# Tuning a nanobody against a bacterial oxidative damage protection protein

The starting design is a 119-residue nanobody that sits against helices and loops of its target, a bacterial oxidative damage protection protein. All structures and binding outcomes here are computed predictions, and experiments might disagree.

Target sequence: MADVTCTRCSTTREGFERPPFPGAIGARVVTEICKDCWGQWLKQQTMLINHYGLNVMDPQARTFLTRNMDAFLFKGGQADDVDTSKQGTITY

Starting design: QLQLVESGGGLVQPGGSLRLSCEASGFTGNIHQMGWYRQAPGKQRELVAFINDYGRPNYADSVKGRFTISRDNAKNTVYLQMNSLRPEDTAIYYCAAAAYRDYYLGVYWGKGTPVTVSS

Predicted complex (target, then binder):
């Protein structure tokens, strides 16, 4: 069991011993994000999938989800600037 | 070991029907989405249909009204009922599933089952 001082919630909580997501984002999550904040991302991910009717087996949908993960965990929830809307509207 | 095993493919005449099945094994949790893709010789693999864990289907335009996707969550099995088959439906049909494993939403593929629609 490994604790992390989570950069998203500013609380020292249980983190991950191994990356929960591949690549650089996963390595960063191990060092910066607690399990609770990751769980909040999984709830957000499900909400995005259902709202937009995403086919998660489609590479474009997976790219969209990865962008939203990065924003949710590390950028205060703000998505890509090109398509940013205060209403949460996204160009796919 | 995570596996998707397709069955039900074969040779059928134009206008005929086939029912494909895909059984998922080794998954410990709910499978979020299951679906069917197909690849004809010399063409790119394309979506046929997918279905979420609540049973909401989605279809490619080319198969709407002819194909029906369904799933049995108790058996972790997805079905594709293919009616009014045409020669252009000839392809290898692949099962796909999206499921969480170790906090990661992964995508898994079967080996495929061939379908030939020919006189």
């Amino acid at each position: 069991m490994a604790d992390v001082t989570c950069t998203r919630c500013s609380t020292t909580r249980e983190g991950f011993e191994r990356p929960p997501f591949p690549g650089a984002i996963g390595a960063r999550v191990v060092t910066e994000i607690c399990k609770d904040c990751w769980g909040q991302w999984l709830k957000q991910q499900t909400m995005l999938i259902n709202h937009y009717g995403l086919n998660v087996m489609d590479p474009q949908a997976r790219t969209f989800l990865t962008r939203n993960m990065d924003a949710f965990l590390f950028k205060g929830g703000q998505a890509d600037d090109v398509d940013t809307s205060k209403q949460g509207t996204i160009t796919y | 070991q995570l596996q998707l095993v397709e069955s039900g493919g074969g040779l059928v005449q134009p206008g005929g029907s086939l029912r494909l099945s895909c059984e998922a094994s080794g998954f410990t949790g709910n499978i979020h989405q299951m679906g069917w893709y197909r690849q004809a010789p010399g063409k790119q693999r394309e979506l046929v249909a997918f279905i979420n864990d609540y049973g909401r289907p989605n279809y490619a335009d080319s198969v709407k009204g002819r194909f029906t996707i369904s799933r049995d969550n108790a058996k972790n099995t997805v079905y594709l009922q293919m009616n009014s088959l045409r020669p252009e439906d000839t392809a290898i049909y692949y099962c796909a599933a999206a499921a969480y494993r170790d906090y990661y939403l992964g995508v898994y593929w079967g080996k495929g089952t061939p379908v030939t629609v020919s006189s």

Numbering runs sequentially along each chain, without an antibody scheme. The binder's Q33 (CDR1), Y37 (framework) and F50 (CDR2) gather around the target loop from L54 to M57, while its H32 (CDR1) rests on target I49.

In CDR3, binder Y100 meets target L42 and Q45, binder Y103 lies against target F16 and W38, and binder Y104 reaches target F21, P22 and R62. Together, binder A96, L105 and V107 cover target V56, M57 and R62.

## Round 1: A98V + Y103F

Could A98V + Y103F boost predicted binding to the target?

Result: No, it likely reduces binding.

In CDR3, binder A98 only grazes target V56 and M57, while binder Y103 packs against target F16 and W38. The variant cannot be placed reliably on the target, so contacts cannot tell us whether the bulkier valine or the missing hydroxyl matters. The start remains the running best.

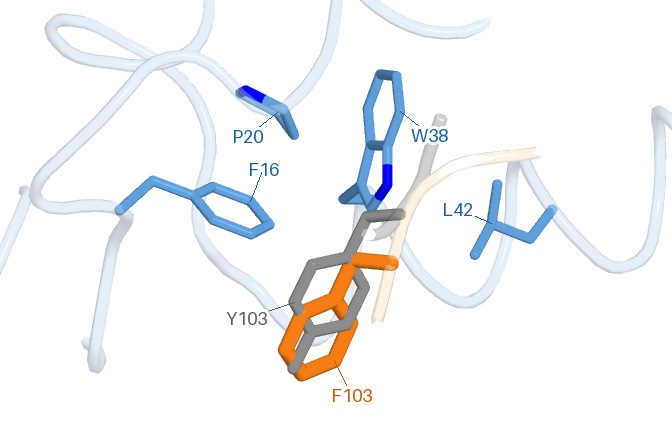
Y103F beside target F16, P20, W38 and L42, with the old side chain gray, the new one orange and target residues blue. Each close-up shows one of several predicted models, with close polar atoms joined by dashes; the text follows the consensus of the predictions, so the two can differ.

## Round 2: D102L + Y103H

Would D102L + Y103H make the binder better?

Result: Probably not; predicted binding looks unchanged, and neither change is kept.

Binder D102 brushes target P20, whereas leucine finds no lasting partner. Binder H103 preserves the packing against target F16 and W38 and the backbone hydrogen bond to W38, suggesting that a smaller ring can serve here. Binder Y104 loses target P22.

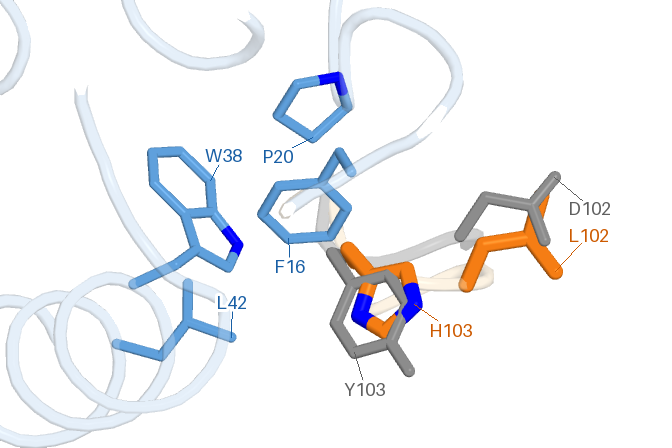
Y103H and D102L with target F16, P20, W38 and L42.

## Round 3: Y100F + G106D

Might the Y100F + G106D variant be expected to bind more poorly?

Result: No; modelled binding is similar, so the running best stands.

Binder F100 still lies against target L42 but lacks the hydroxyl to bond with Q45. Binder G106 lightly touches target R62, yet aspartate forms no steady salt bridge in its place. Binder Y103 also loses packing against target W38. The contacts do not explain why these losses cost so little.

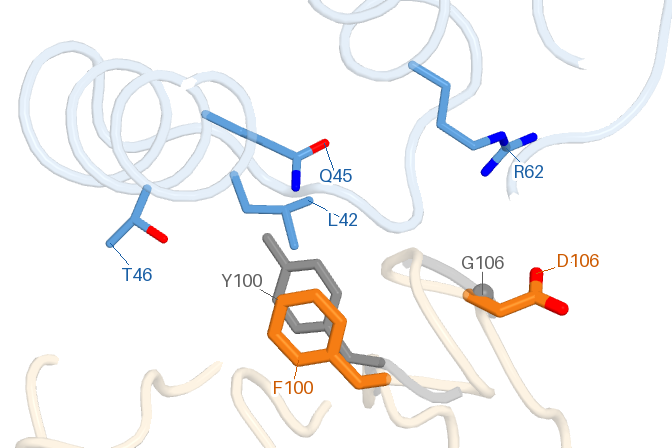
Y100F and G106D with target L42, Q45, T46 and R62.

## Round 4: G106Y + V107Y

Does G106Y + V107Y lose or gain predicted affinity relative to the running best?

Result: It is predicted to lose affinity and is dropped.

Binder Y106 finds no stable contact. Binder Y107 keeps valine's partners, target M57 and R62, and adds V56, while binder N52 gains a hydrogen bond to target N50. Added contacts alone evidently do not make a better design.

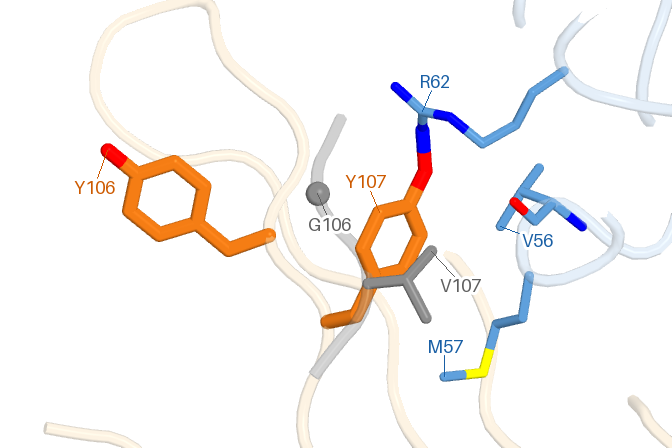
V107Y and G106Y with target V56, M57 and R62.

## Round 5: D102N + L105V

Should D102N + L105V be considered a downgrade from the running best?

Result: Yes, a predicted downgrade, and it is set aside.

Binder L105 rests on target V56, and its backbone bonds to target R62. Valine shortens that side chain, while asparagine removes the binder's charge near target P20. No dependable binding arrangement emerges, leaving the cause open.

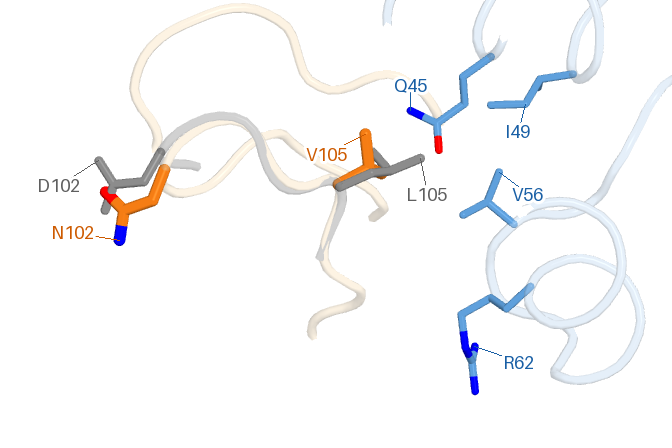
L105V and D102N with target Q45, I49, V56 and R62.

## Round 6: F50A + Y103F + G106N

Could F50A + Y103F + G106N strengthen the modelled interaction?

Result: No, weaker binding is predicted, and the running best stays.

Alanine removes the binder ring that covers target L54, N55 and M57, a plausible cost. However, binder Y103 also loses its hydroxyl and G106 its flexibility. With the variant's placement uncertain, no single change can be blamed.

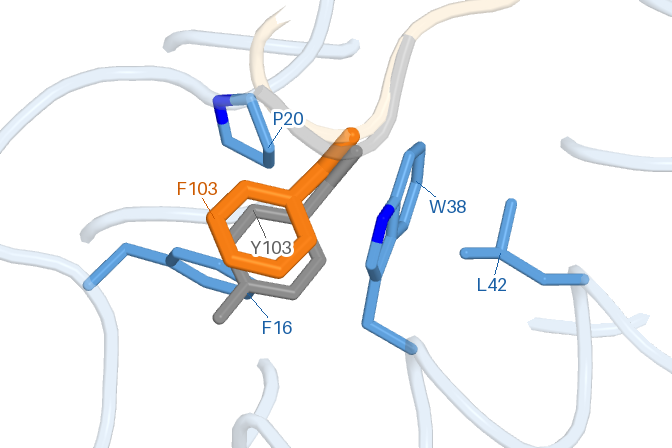
Y103F with target F16, P20, W38 and L42.

## Round 7: Q33N + Y103H

Would Q33N + Y103H improve the binder?

Result: Probably not; computed binding looks level, and the pair is not adopted.

Binder Q33 hydrogen-bonds to the backbone of target L54 and V56. The shorter asparagine keeps only the V56 bond but adds packing against target M57. Binder H103 retains target F16 and the backbone bond to W38, though not the W38 packing. Binder A98 settles against target V56, so gains may offset losses.

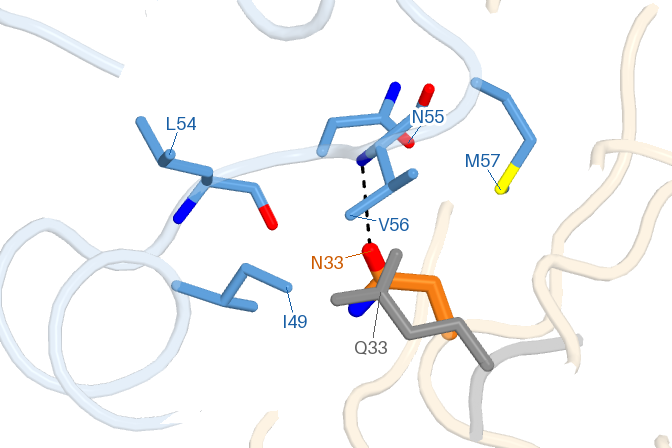
Q33N with target I49, L54, N55, V56 and M57.

## Round 8: A98W + Y104F + L105F

Might A98W + Y104F + L105F be expected to weaken binding?

Result: Yes, poorer binding is expected, so the variant is discarded.

Binder A98 sits close to target V56 and M57, where tryptophan may be too large. That is only an inference: the variant has no trustworthy pose, and it also removes the hydroxyl of binder Y104 and enlarges L105.

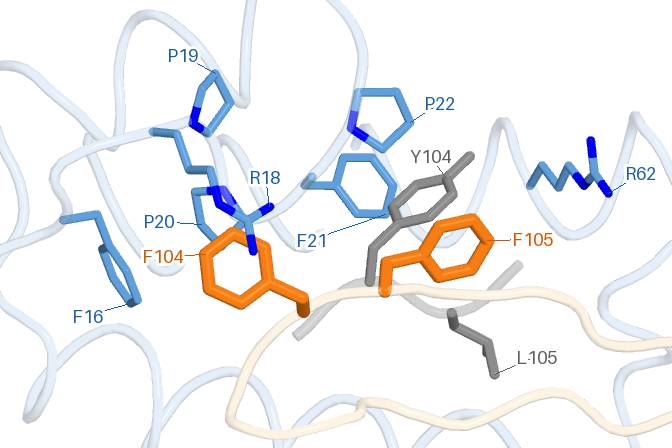
Y104F and L105F with target F16, P20, F21, P22 and R62.

## Round 9: G29S + D53E + Y104F

Can you tell whether G29S + D53E + Y104F loses or gains predicted affinity?

Result: It gains predicted affinity and becomes the running best.

Binder positions 29 (CDR1) and 53 (CDR2) have no steady target contact before or after. Binder F104 stays against target F21 but gives up P22 and the hydrogen bond to R62. These contacts do not account for the gain, and all three changes carry forward together.

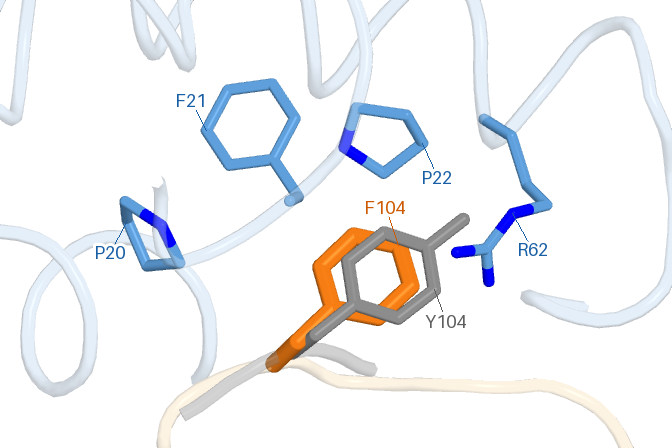
Y104F with target P20, F21, P22 and R62.

## Round 10: F50I + Y103I

Is F50I + Y103I a downgrade from the running best?

Result: Yes, a large predicted downgrade, and neither change survives.

Binder F50 covers target L54, N55 and M57, and binder Y103 lies against target F16 and W38. With both rings replaced by branched isoleucine, the binder has no convincing placement. Flat shape may matter beyond hydrophobicity at one or both sites.

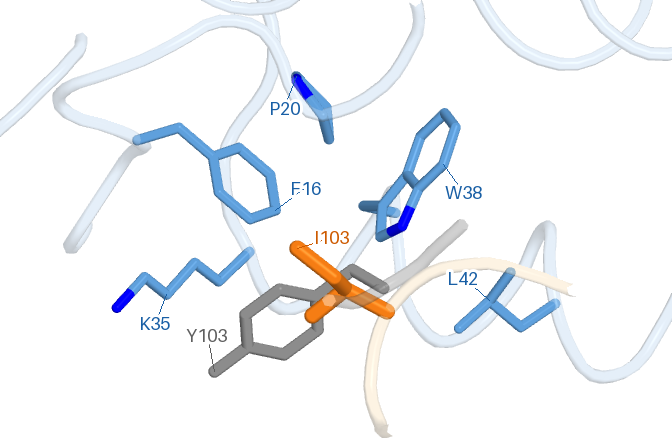
Y103I with target F16, P20, K35, W38 and L42.

## Round 11: H32L + V107T

Could H32L + V107T boost predicted binding?

Result: Yes, a large boost is predicted, making this the running best.

Binder H32 by now only skims target I49 and V56. Leucine packs against target T46 and I49, and its nonpolar side chain plausibly suits that helix face. Binder T107 keeps target M57 but releases R62.

Elsewhere, binder E53 gains a hydrogen bond to target N50, and binder Y100 gains one to the backbone of target L42. Binder F50 trades target M57 for G53, and binder L105 loses its backbone bond to target R62. Neither change can claim the gain alone.

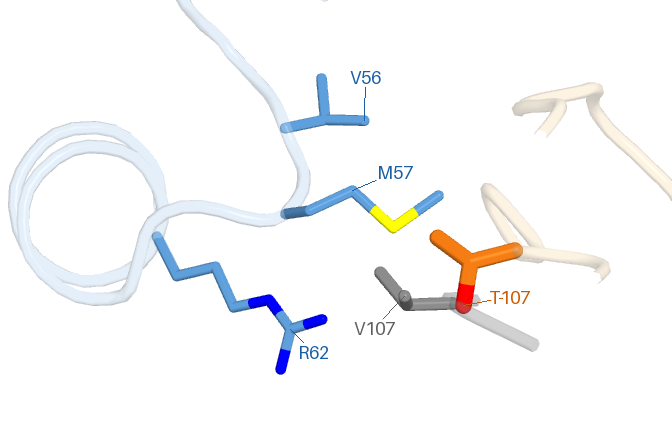
V107T with target V56, M57 and R62.

## Round 12: L32D + Y103H + T107V

Would L32D + Y103H + T107V make the binder better?

Result: Probably not; it looks far worse in the prediction and is dropped.

Binder D32 merely brushes target I49 and V56, binder H103 loses packing against target W38, and binder V107 regains target R62. The contacts that binder F50, E53 and Y100 just acquired disappear. Since H103 is tolerated in earlier pairs, a charge beside hydrophobic target I49 is a reasonable suspect, although T107V may contribute.

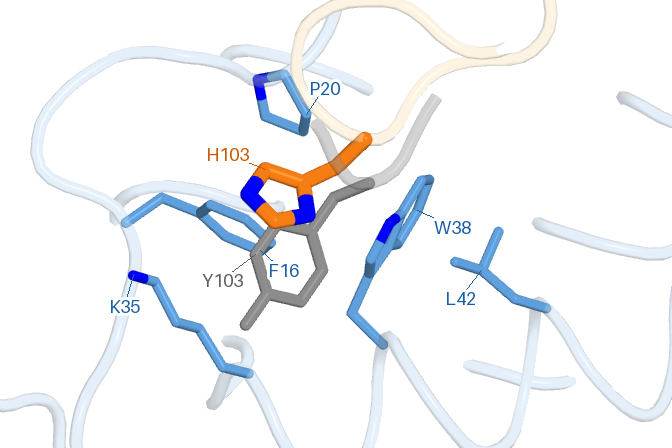
Y103H with target F16, P20, K35, W38 and L42.

## Round 13: N30D + L32Y

Might the N30D + L32Y variant be expected to bind more poorly?

Result: Yes, poorer binding is expected, and the running best holds.

Binder position 30 has no steady partner either way. Binder Y32 keeps target I49 but loses T46, perhaps because a broad ring fits less neatly than leucine. In CDR2, Y54 replaces E53 as the partner of target N50, and binder F50 exchanges target G53 and L54 for M57.

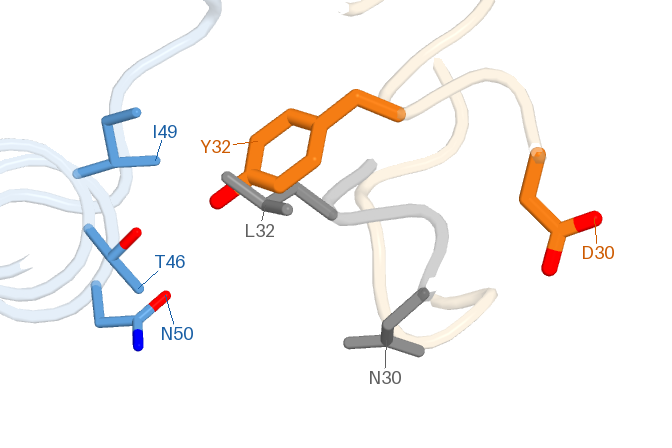
L32Y and N30D with target T46, I49 and N50.

## Round 14: D102G + L105F

Does D102G + L105F lose or gain predicted affinity?

Result: It is predicted to gain affinity, and both changes join the running best.

Binder L105 packs only against target V56, whereas phenylalanine spans I49 and V56. Binder G102 grazes target L42, where aspartate has no steady contact, and binder Y103 adds target K35. Wider hydrophobic coverage and a more flexible loop may both help. L105F also appears in the losing round 8 variant, so its context seems to matter.

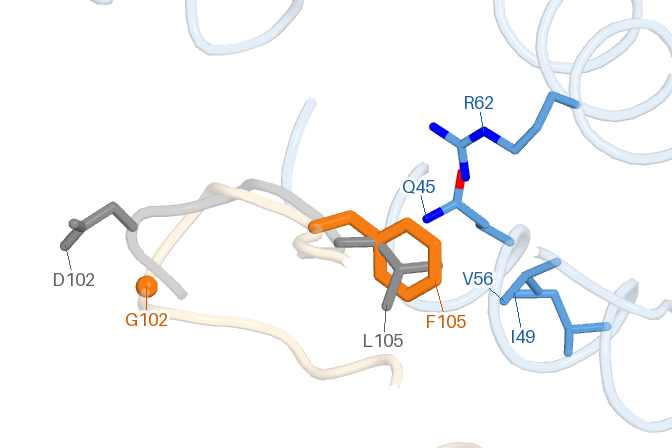
L105F and D102G with target Q45, I49, V56 and R62.

## Round 15: Q33D + Y103E

Should we regard Q33D + Y103E as a downgrade?

Result: Yes, a steep predicted downgrade, which is not carried forward.

Binder D33 bonds to the backbone of target V56 and M57 instead of L54 and V56. Binder E103 keeps target F16 and the backbone bond to W38 but loses packing against K35 and W38. The nanobody shifts, parting its L32 from target T46 and breaking its Y37 bond to target N55. Burying carboxylates against these largely uncharged surfaces may be costly.

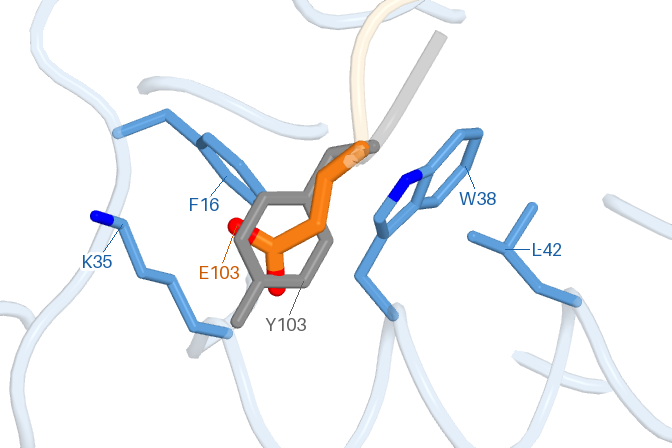
Y103E with target F16, K35, W38 and L42.

## Round 16: E53D + G102E + F105M

Could E53D + G102E + F105M boost predicted binding?

Result: No, a sharp reduction is predicted, and the running best stays.

The shorter binder D53 loses the hydrogen bond to target N50. Binder E102 adds charge while still only grazing target L42. Binder M105 keeps target I49 and V56 and adds Q45. The lost bond may contribute, but the contacts do not explain so large a drop.

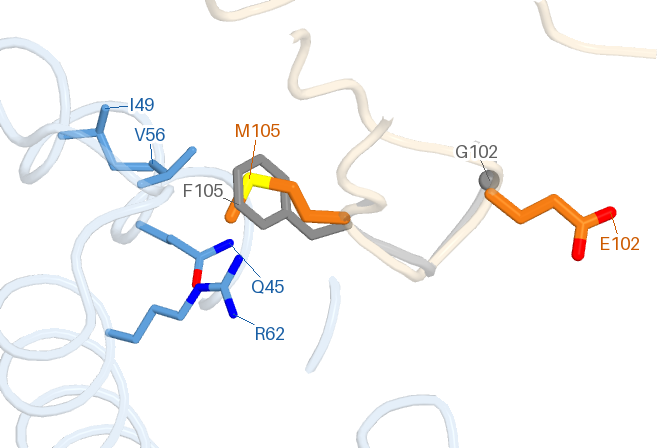
F105M and G102E with target Q45, I49, V56 and R62.

## The resulting design

The overall best comes from round 14 and carries G29S + H32L + D53E + D102G + Y104F + L105F + V107T. It is predicted to be far better than the start, with a confidently modelled interface.

Final sequence: QLQLVESGGGLVQPGGSLRLSCEASGFTSNILQMGWYRQAPGKQRELVAFINEYGRPNYADSVKGRFTISRDNAKNTVYLQMNSLRPEDTAIYYCAAAAYRGYFFGTYWGKGTPVTVSS

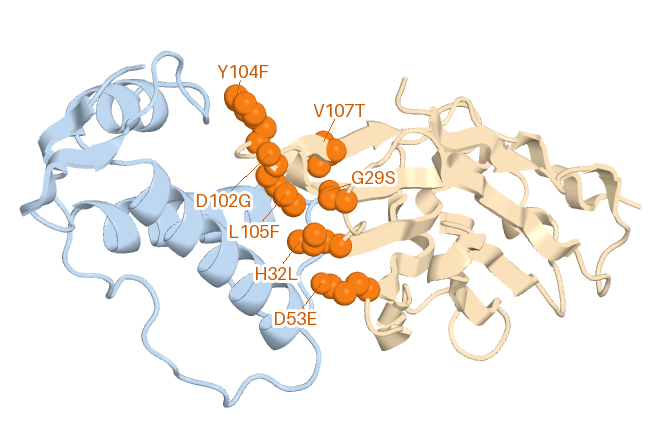
The whole final complex, with the target pale blue, the binder pale orange and side chains that differ from the start as orange spheres.

## What this target wants from a binder

The predictions favor hydrophobic coverage around target I49, with binder L32 reaching toward target T46 and binder F105 bridging to target V56. Along the target loop from G53 to M57, they favor a binder with aromatic F50 and neutral hydrogen bonders Q33 and Y37. Binder A96, T107 and framework W109 further surround target M57.

A ring appears preferred at binder position 103, where tyrosine meets target F16, K35 and W38. Binder Y100 lies on target L42 and bonds to Q45 and T46, although phenylalanine is tolerated there in the starting background. Binder F104 ends up against target P20, and the polar binder residues N52 and E53 both bond to target N50.

The predictions disfavor variants with acidic residues at binder positions 32, 33 or 103, without rings at 50 or 103, or with more bulk at 98. Because every change comes with others, these preferences are inferences from combinations.